The target is a membrane protein from Mycobacterium haemophilum. Its binding site spans strands carrying Glu40, Asp56, Met74 and Tyr92, loops carrying Trp94, Asp95 and Met116, and a helical stretch with Arg110 and Leu114.

Target sequence: MNWTTVAGSLATCVMTIAATPAAPLPSAHAKNGDTHVTGEGLEQTLDCNDSTLMVDGTANIVTAKGTCWAVTLMGSSNTVIADTVINDITVYGWDQTVFFHNGEPFIKDRGRELGMVNRLQRVPG

Starting 93-residue minibinder: MSKEEAFELLKEILELAKNGEFKSSRAKAEAISIIQYIVIDELNEDELAVFKEIIGSGEFSASQKEKLEKILSKFSSEMAEGILATFDYFLNQ

Here is the predicted structure of the unmutated complex.
């Protein structure tokens, strides 16, 4: 290596590349807080309106229009059909179903970590 | 939802189940999922395996209770006792 280097000290490796340090991104949170559905066997259609949709209970069916920041399920046998999910889909419990049409959410199947089965899928639409 | 809010919900579910106002199999499923919500990010792999064993077997033996008590010592005594009582109610009936 035959360049006296740039930078004022070697090997560089050094680089004073000002790699722009990637400032840590701030934690992203839903702009409109949470939308809660809590119950047993409820059937609801709602506008997520950029909130985090939280469904808690058993055998609820929720059709979420618009954009959800995130979707979180607790309980069992709940179904969410969402238009768009931005940040994440996080599911606790078992026999939960989330179908979503758009977005690139991070999928966290926490029930699977305990051997439970859930169905979290992008679907055409 | 905070862990404290989730714990209040857990207690309500247990009371409804005991009163016959909540179908027991559904109450069990919801209670277990709420317990996951409260604890799972605080568990290491060995601790997670204890929860998986309890939930997978559907039984809550005295030996498993002792293991769980040790794990739950990192939580408040009220939460620990509530979670233990929940497992005892749903898995030992």
């Amino acid at each position: 290596m035959n360049w006296t280097t740039v930078a004022g000290s070697l090997a560089t490796c050094v680089m004073t590349i000002a790699a722009t340090p990637a400032a840590p991104l701030p934690s992203a949170h839903a702009k409109n807080g949470d939308t809660h559905v809590t119950g047993e066997g409820l059937e609801q259609t709602l506008d997520c309106n950029d909130s985090t949709l939280m469904v808690d209970g058993t055998a609820n069916i929720v059709t979420a229009k618009g954009t959800c920041w995130a979707v979180t399920l607790m309980g069992s046998s709940n179904t969410v059909i969402a238009d768009t999910v931005i940040n994440d889909i996080t599911v606790y419990g078992w026999d939960q179903t989330v179908f979503f049409h758009n977005g690139e959410p991070f999928i966290k199947d926490r029930g699977r970590e305990l051997g439970m089965v859930n169905r979290l899928q992008r679907v055409p639409g | 939802m905070s862990k404290e809010e989730a714990f209040e919900l857990l207690k309500e579910i247990l009371e409804l189940a005991k009163n016959g106002e909540f179908k027991s199999s559904r109450a069990k499923a919801e209670a277990i999922s709420i317990i996951q919500y409260i604890v799972i990010d605080e568990l290491n792999e060995d601790e997670l395996a204890v929860f998986k064993e309890i939930i997978g077997s559907g039984e809550f033996s005295a030996s498993q209770k002792e293991k769980l008590e040790k794990i739950l010592s990192k939580f408040s005594s009220e939460m620990a006792e509530g979670i233990l009582a929940t497992f005892d109610y749903f898995l030992n009936q």

All structures and binding effects here are computed, not measured in a laboratory. Each candidate is made from the parent, the best design so far, and compared with it.

## Candidate 1

Problem: What does A29L/S33D do in the binder's second helix?

Solution: Predicted affinity is far lower, with no reliable pose. In the parent, Ala29 touches target Trp94, while Ser33 sits against target Met74 and Tyr92 and hydrogen-bonds to the Gly75 backbone. Burying a charge there may be costly, but neither edit is tested alone.

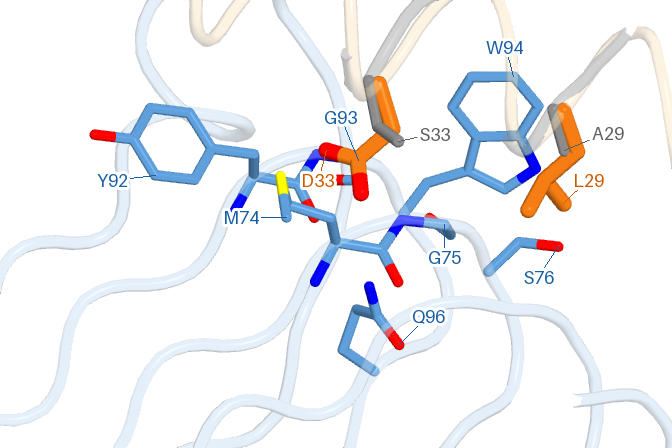
A29L/S33D is overlaid on the parent's pose near target Met74, Tyr92 and Trp94, with old side chains gray, new ones orange and target residues blue. The close-ups each come from a single predicted structure, whose polar contacts are dashed; the text counts only contacts that most of the models share.

## Candidate 2

Problem: How does L9F, in the first helix, fare?

Solution: Predicted affinity is about the same, so the parent stays. Leu9 only grazes target Asp56. Phenylalanine makes fuller contact, but an aromatic ring probably gains little from a carboxylate.

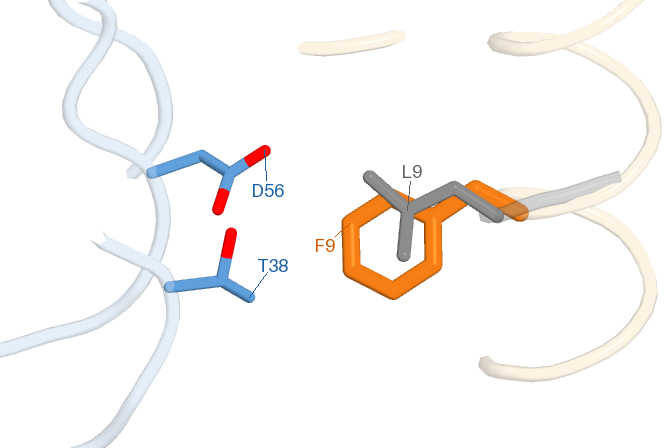
L9F is shown with target Thr38 and Asp56.

## Candidate 3

Problem: What follows from Y37H in the second helix?

Solution: The edit is expected to hurt. Like tyrosine, histidine touches target Met74 and Tyr92, though binder Ile55 loses contact with target Met116. The smaller, more polar ring may cover this hydrophobic patch less well.

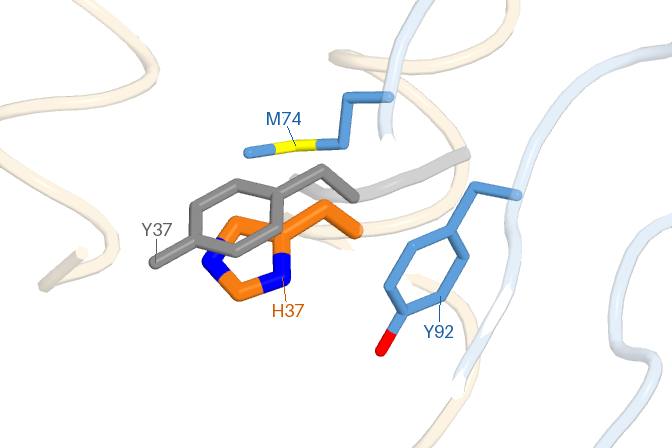
Y37H is shown with target Met74 and Tyr92.

## Candidate 4

Problem: How does D41M, further along that helix, compare?

Solution: It is inferior by the score, and its placement is uncertain. Asp41 forms a salt bridge with target Arg110, which neutral methionine cannot reproduce. That pairing probably helps anchor the helix.

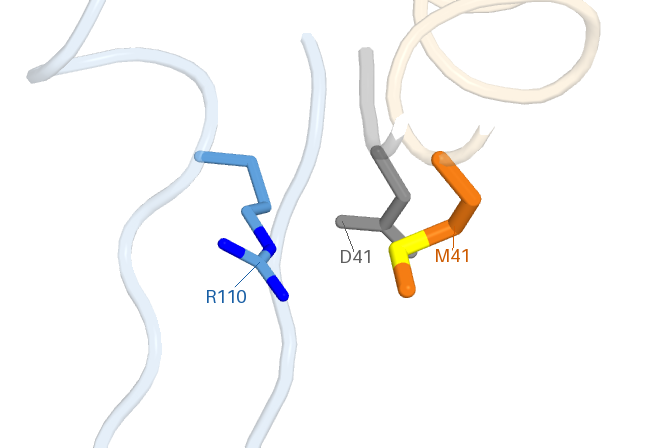
D41M is shown with target Arg110.

## Candidate 5

Problem: What does Q36H do in the second helix?

Solution: Predicted affinity is much lower, and no dependable pose emerges. Gln36 lies among target Tyr92, Leu114 and Met116 and hydrogen-bonds to the Gly93 backbone. A rigid polar ring may fit this largely hydrophobic space poorly.

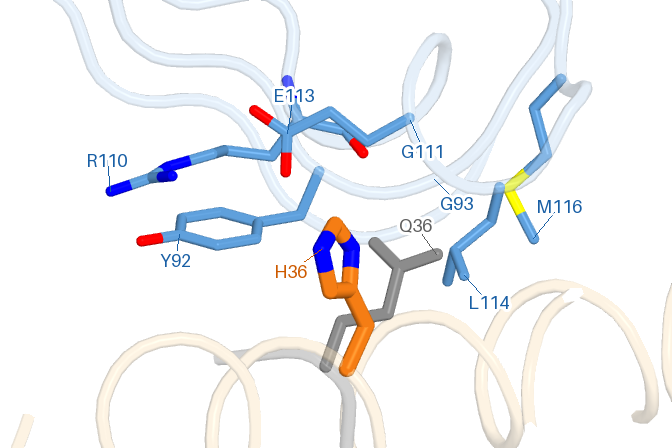
Q36H is shown with target Tyr92, Gly93, Leu114 and Met116.

## Candidate 6

Problem: What comes of I34V/K52A, in the second and third helices?

Solution: The pair is expected to hurt, and leaves the pose uncertain. Ile34 merely brushes target Met74, while Lys52 rests on target Leu114. Both edits remove hydrocarbon surface, and either could be responsible.

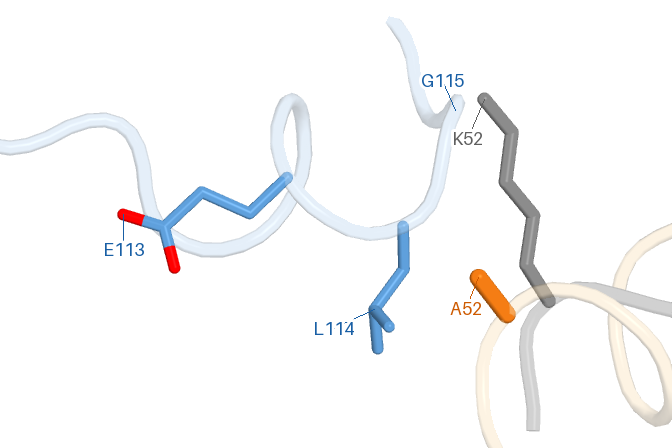
K52A is shown with target Glu113 and Leu114.

## Candidate 7

Problem: How does Y37H/L48I, spanning the same helices, fare?

Solution: Predicted affinity is lower. His37 keeps tyrosine's contacts and adds a hydrogen bond to target Tyr92, but Ile48 only skims target Leu114, where leucine sits firmly. Binder Glu30 also loses target Gly57. Y37H alone is already unfavorable, so the share of L48I is unclear.

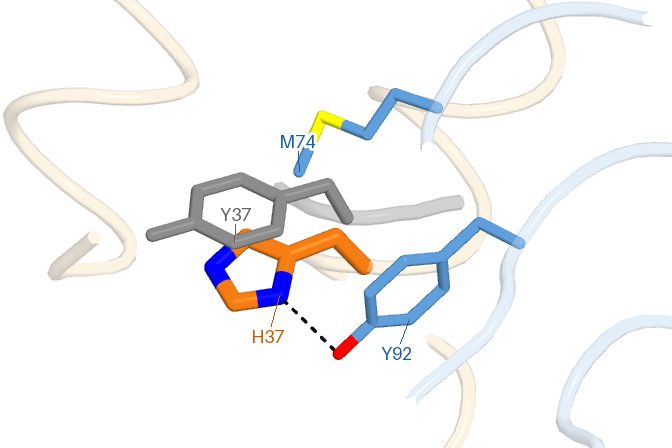
Y37H is shown with target Met74 and Tyr92.

## Candidate 8

Problem: What does R26K change in the second helix?

Solution: The candidate is level with the parent by the score and is not kept. Lysine retains arginine's contact with target Thr58 but drops its salt bridge to target Glu40, suggesting that this bridge contributes little.

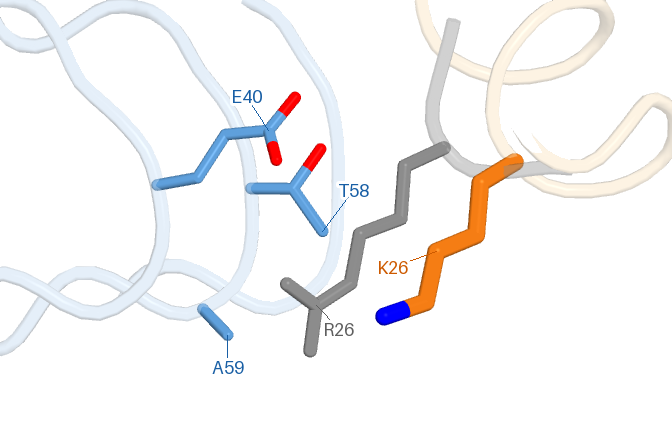
R26K is shown with target Glu40 and Thr58.

## Candidate 9

Problem: What follows from F51Y in the third helix?

Solution: This candidate is inferior by the score. Tyrosine presses on target Leu114, which phenylalanine hardly reaches, and binder Gln36 gains a hydrogen bond to the target's Arg110 backbone, while binder Ile55 loses target Met116. These contacts do not clearly explain the decline.

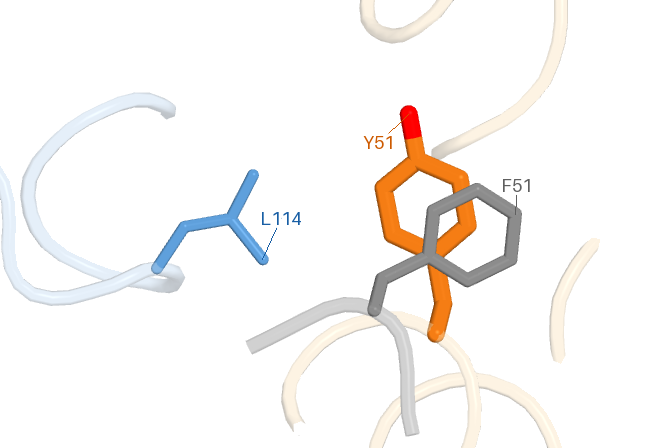
F51Y is shown with target Leu114.

## Candidate 10

Problem: How does L9A, in the first helix, compare?

Solution: Predicted affinity is essentially unchanged, and the parent stays. Alanine gives up leucine's faint contact with target Asp56. With larger and smaller side chains both tolerated, this position seems peripheral.

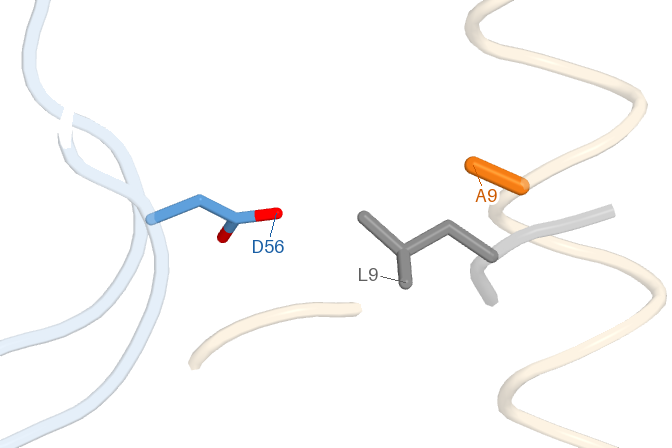
L9A is shown with target Asp56.

## Candidate 11

Problem: What does A29R do in the second helix?

Solution: Predicted affinity is far higher, and this becomes the parent. Alanine touches only target Trp94. Arginine keeps that contact, reaches target Ser76 and forms a salt bridge with target Asp95. Its long chain plausibly lies along the ring while delivering a complementary charge.

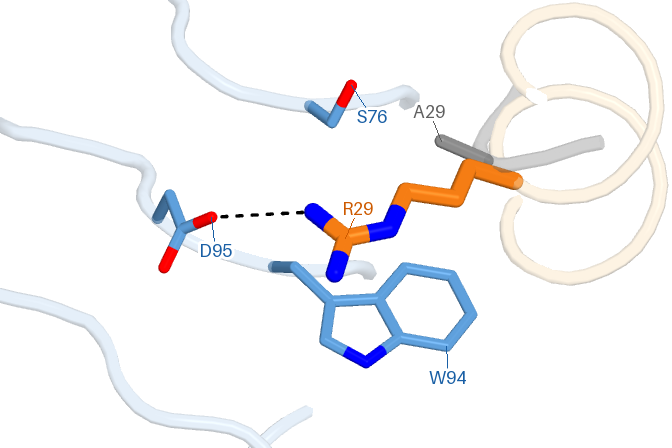
A29R is shown with target Ser76, Trp94 and Asp95.

## Candidate 12

Problem: What comes of R29F/K52N, in the second and third helices?

Solution: The pair is expected to hurt greatly, and yields no trustworthy pose. Phenylalanine cannot replace the salt bridge from Arg29 to target Asp95, and asparagine lacks the long chain that Lys52 lays on target Leu114. Either loss could matter.

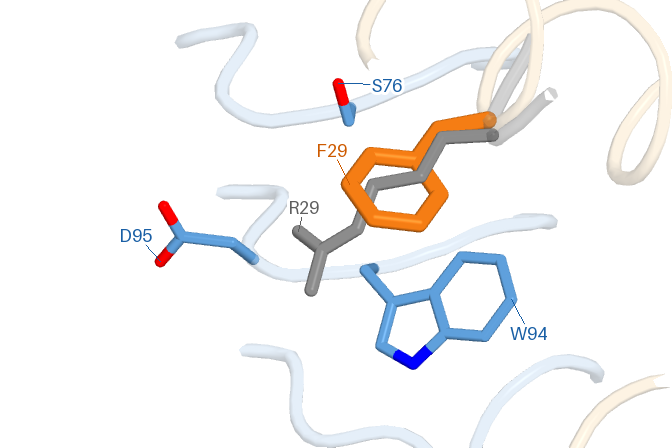
R29F is shown with target Ser76, Trp94 and Asp95.

## Candidate 13

Problem: How does I13V/Q36L, in the first and second helices, fare?

Solution: It is superior by the score and becomes the parent. Binder position 13 has no lasting target contact either way. Leu36 gives up glutamine's contact with target Tyr92 and hydrogen bonds to the Gly93 and Arg110 backbones, keeping Leu114 and adding Met116. Binder Ser33 gains a hydrogen bond to the target's Tyr92 backbone. Better hydrophobic fit is plausible, but the two edits are not separated.

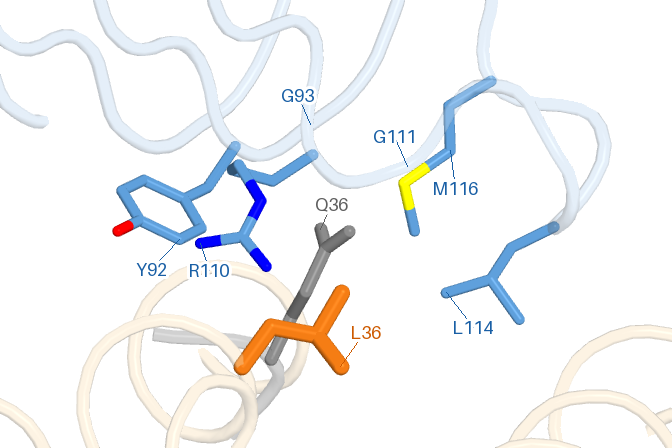
Q36L is shown with target Tyr92, Gly93, Leu114 and Met116.

## Candidate 14

Problem: What does E30R change in the second helix?

Solution: Predicted affinity holds about steady, so the edit is dropped. Glu30 sits near the like charge of target Asp56, whereas arginine forms salt bridges with target Asp56 and Glu40. The cost of stripping water from these charges may offset their attraction.

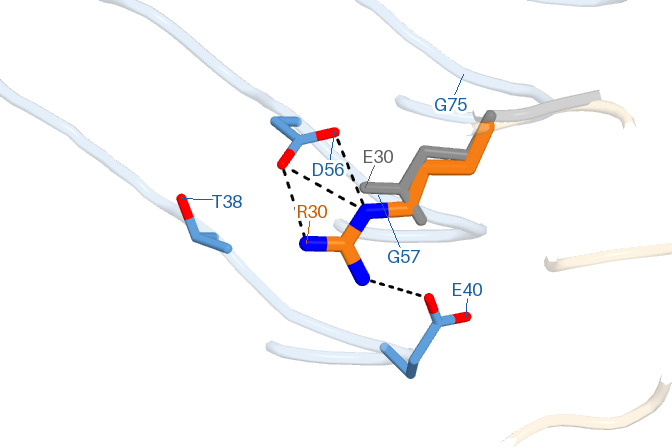
E30R is shown with target Glu40 and Asp56.

## Candidate 15

Problem: What follows from L48E in the third helix?

Solution: Predicted affinity is lower. Leu48 rests on target Glu113 and Leu114, while glutamate holds no stable contact, and binder Ser33 loses its hydrogen bond to target Tyr92. A carboxylate probably suits neither the acidic neighbor nor the hydrophobic one.

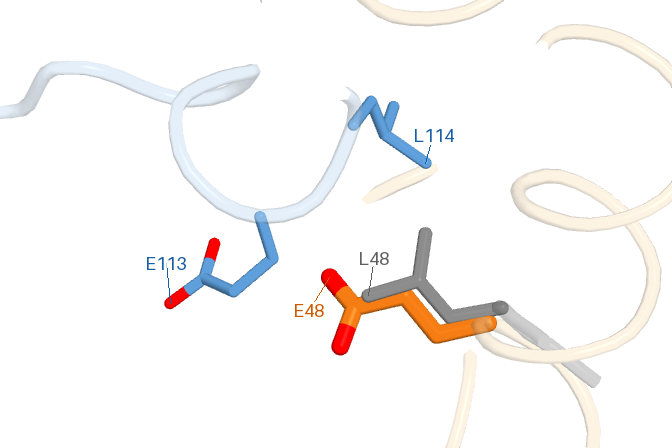
L48E is shown with target Glu113 and Leu114.

## Candidate 16

Problem: How does R26D, in the second helix, compare?

Solution: The edit is expected to help and is kept. Aspartate still touches target Thr58, but replaces the salt bridge to target Glu40 with a close approach of like charges. The contacts do not explain the gain.

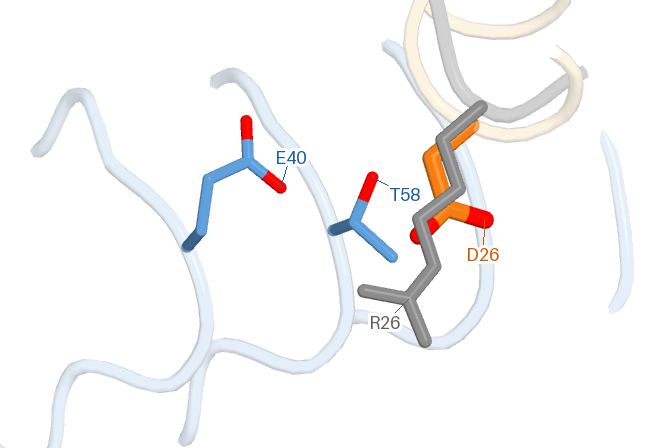
R26D is shown with target Glu40 and Thr58.

## The final design

Candidate 16 is the best overall, carrying I13V/R26D/A29R/Q36L. Its predicted affinity is far higher than that of the start, and its interface is modelled with confidence.

Final sequence: MSKEEAFELLKEVLELAKNGEFKSSDAKREAISIILYIVIDELNEDELAVFKEIIGSGEFSASQKEKLEKILSKFSSEMAEGILATFDYFLNQ

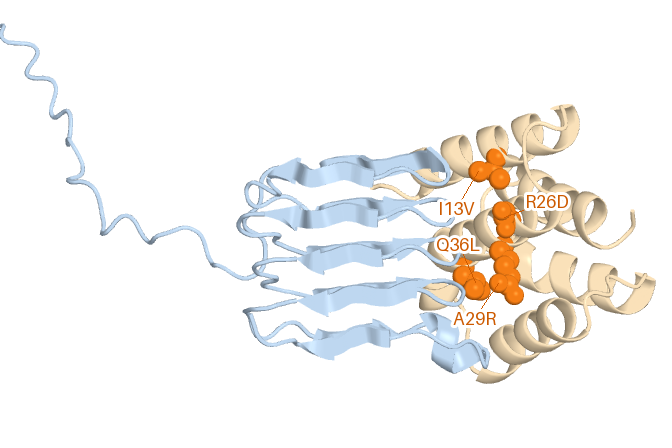
The final complex is shown with the target pale blue, the binder pale orange and side chains that differ from the start as orange spheres.

## What this target wants

The predictions favor a binder whose second helix carries the interface, with two charged anchors: Arg29 beside target Trp94 and Asp95, and Asp41 opposite target Arg110. Between them, they favor small, polar Ser33 against the target backbone, leucine at 36 beside target Leu114, and Tyr37 over target Met74 and Tyr92. The support for Ser33 and Leu36 comes from paired edits. From the third helix, Leu48 and Lys52 supply hydrocarbon surface to target Leu114, though Lys52 is never tested alone.

The predictions disfavor histidine at binder position 36 or 37, methionine at 41, glutamate at 48 and tyrosine at 51. Position 9 is tolerant. Salt bridges to target Glu40 and Asp56 bring no evident predicted benefit, and aspartate is preferred at binder position 26 despite the nearby negative charge.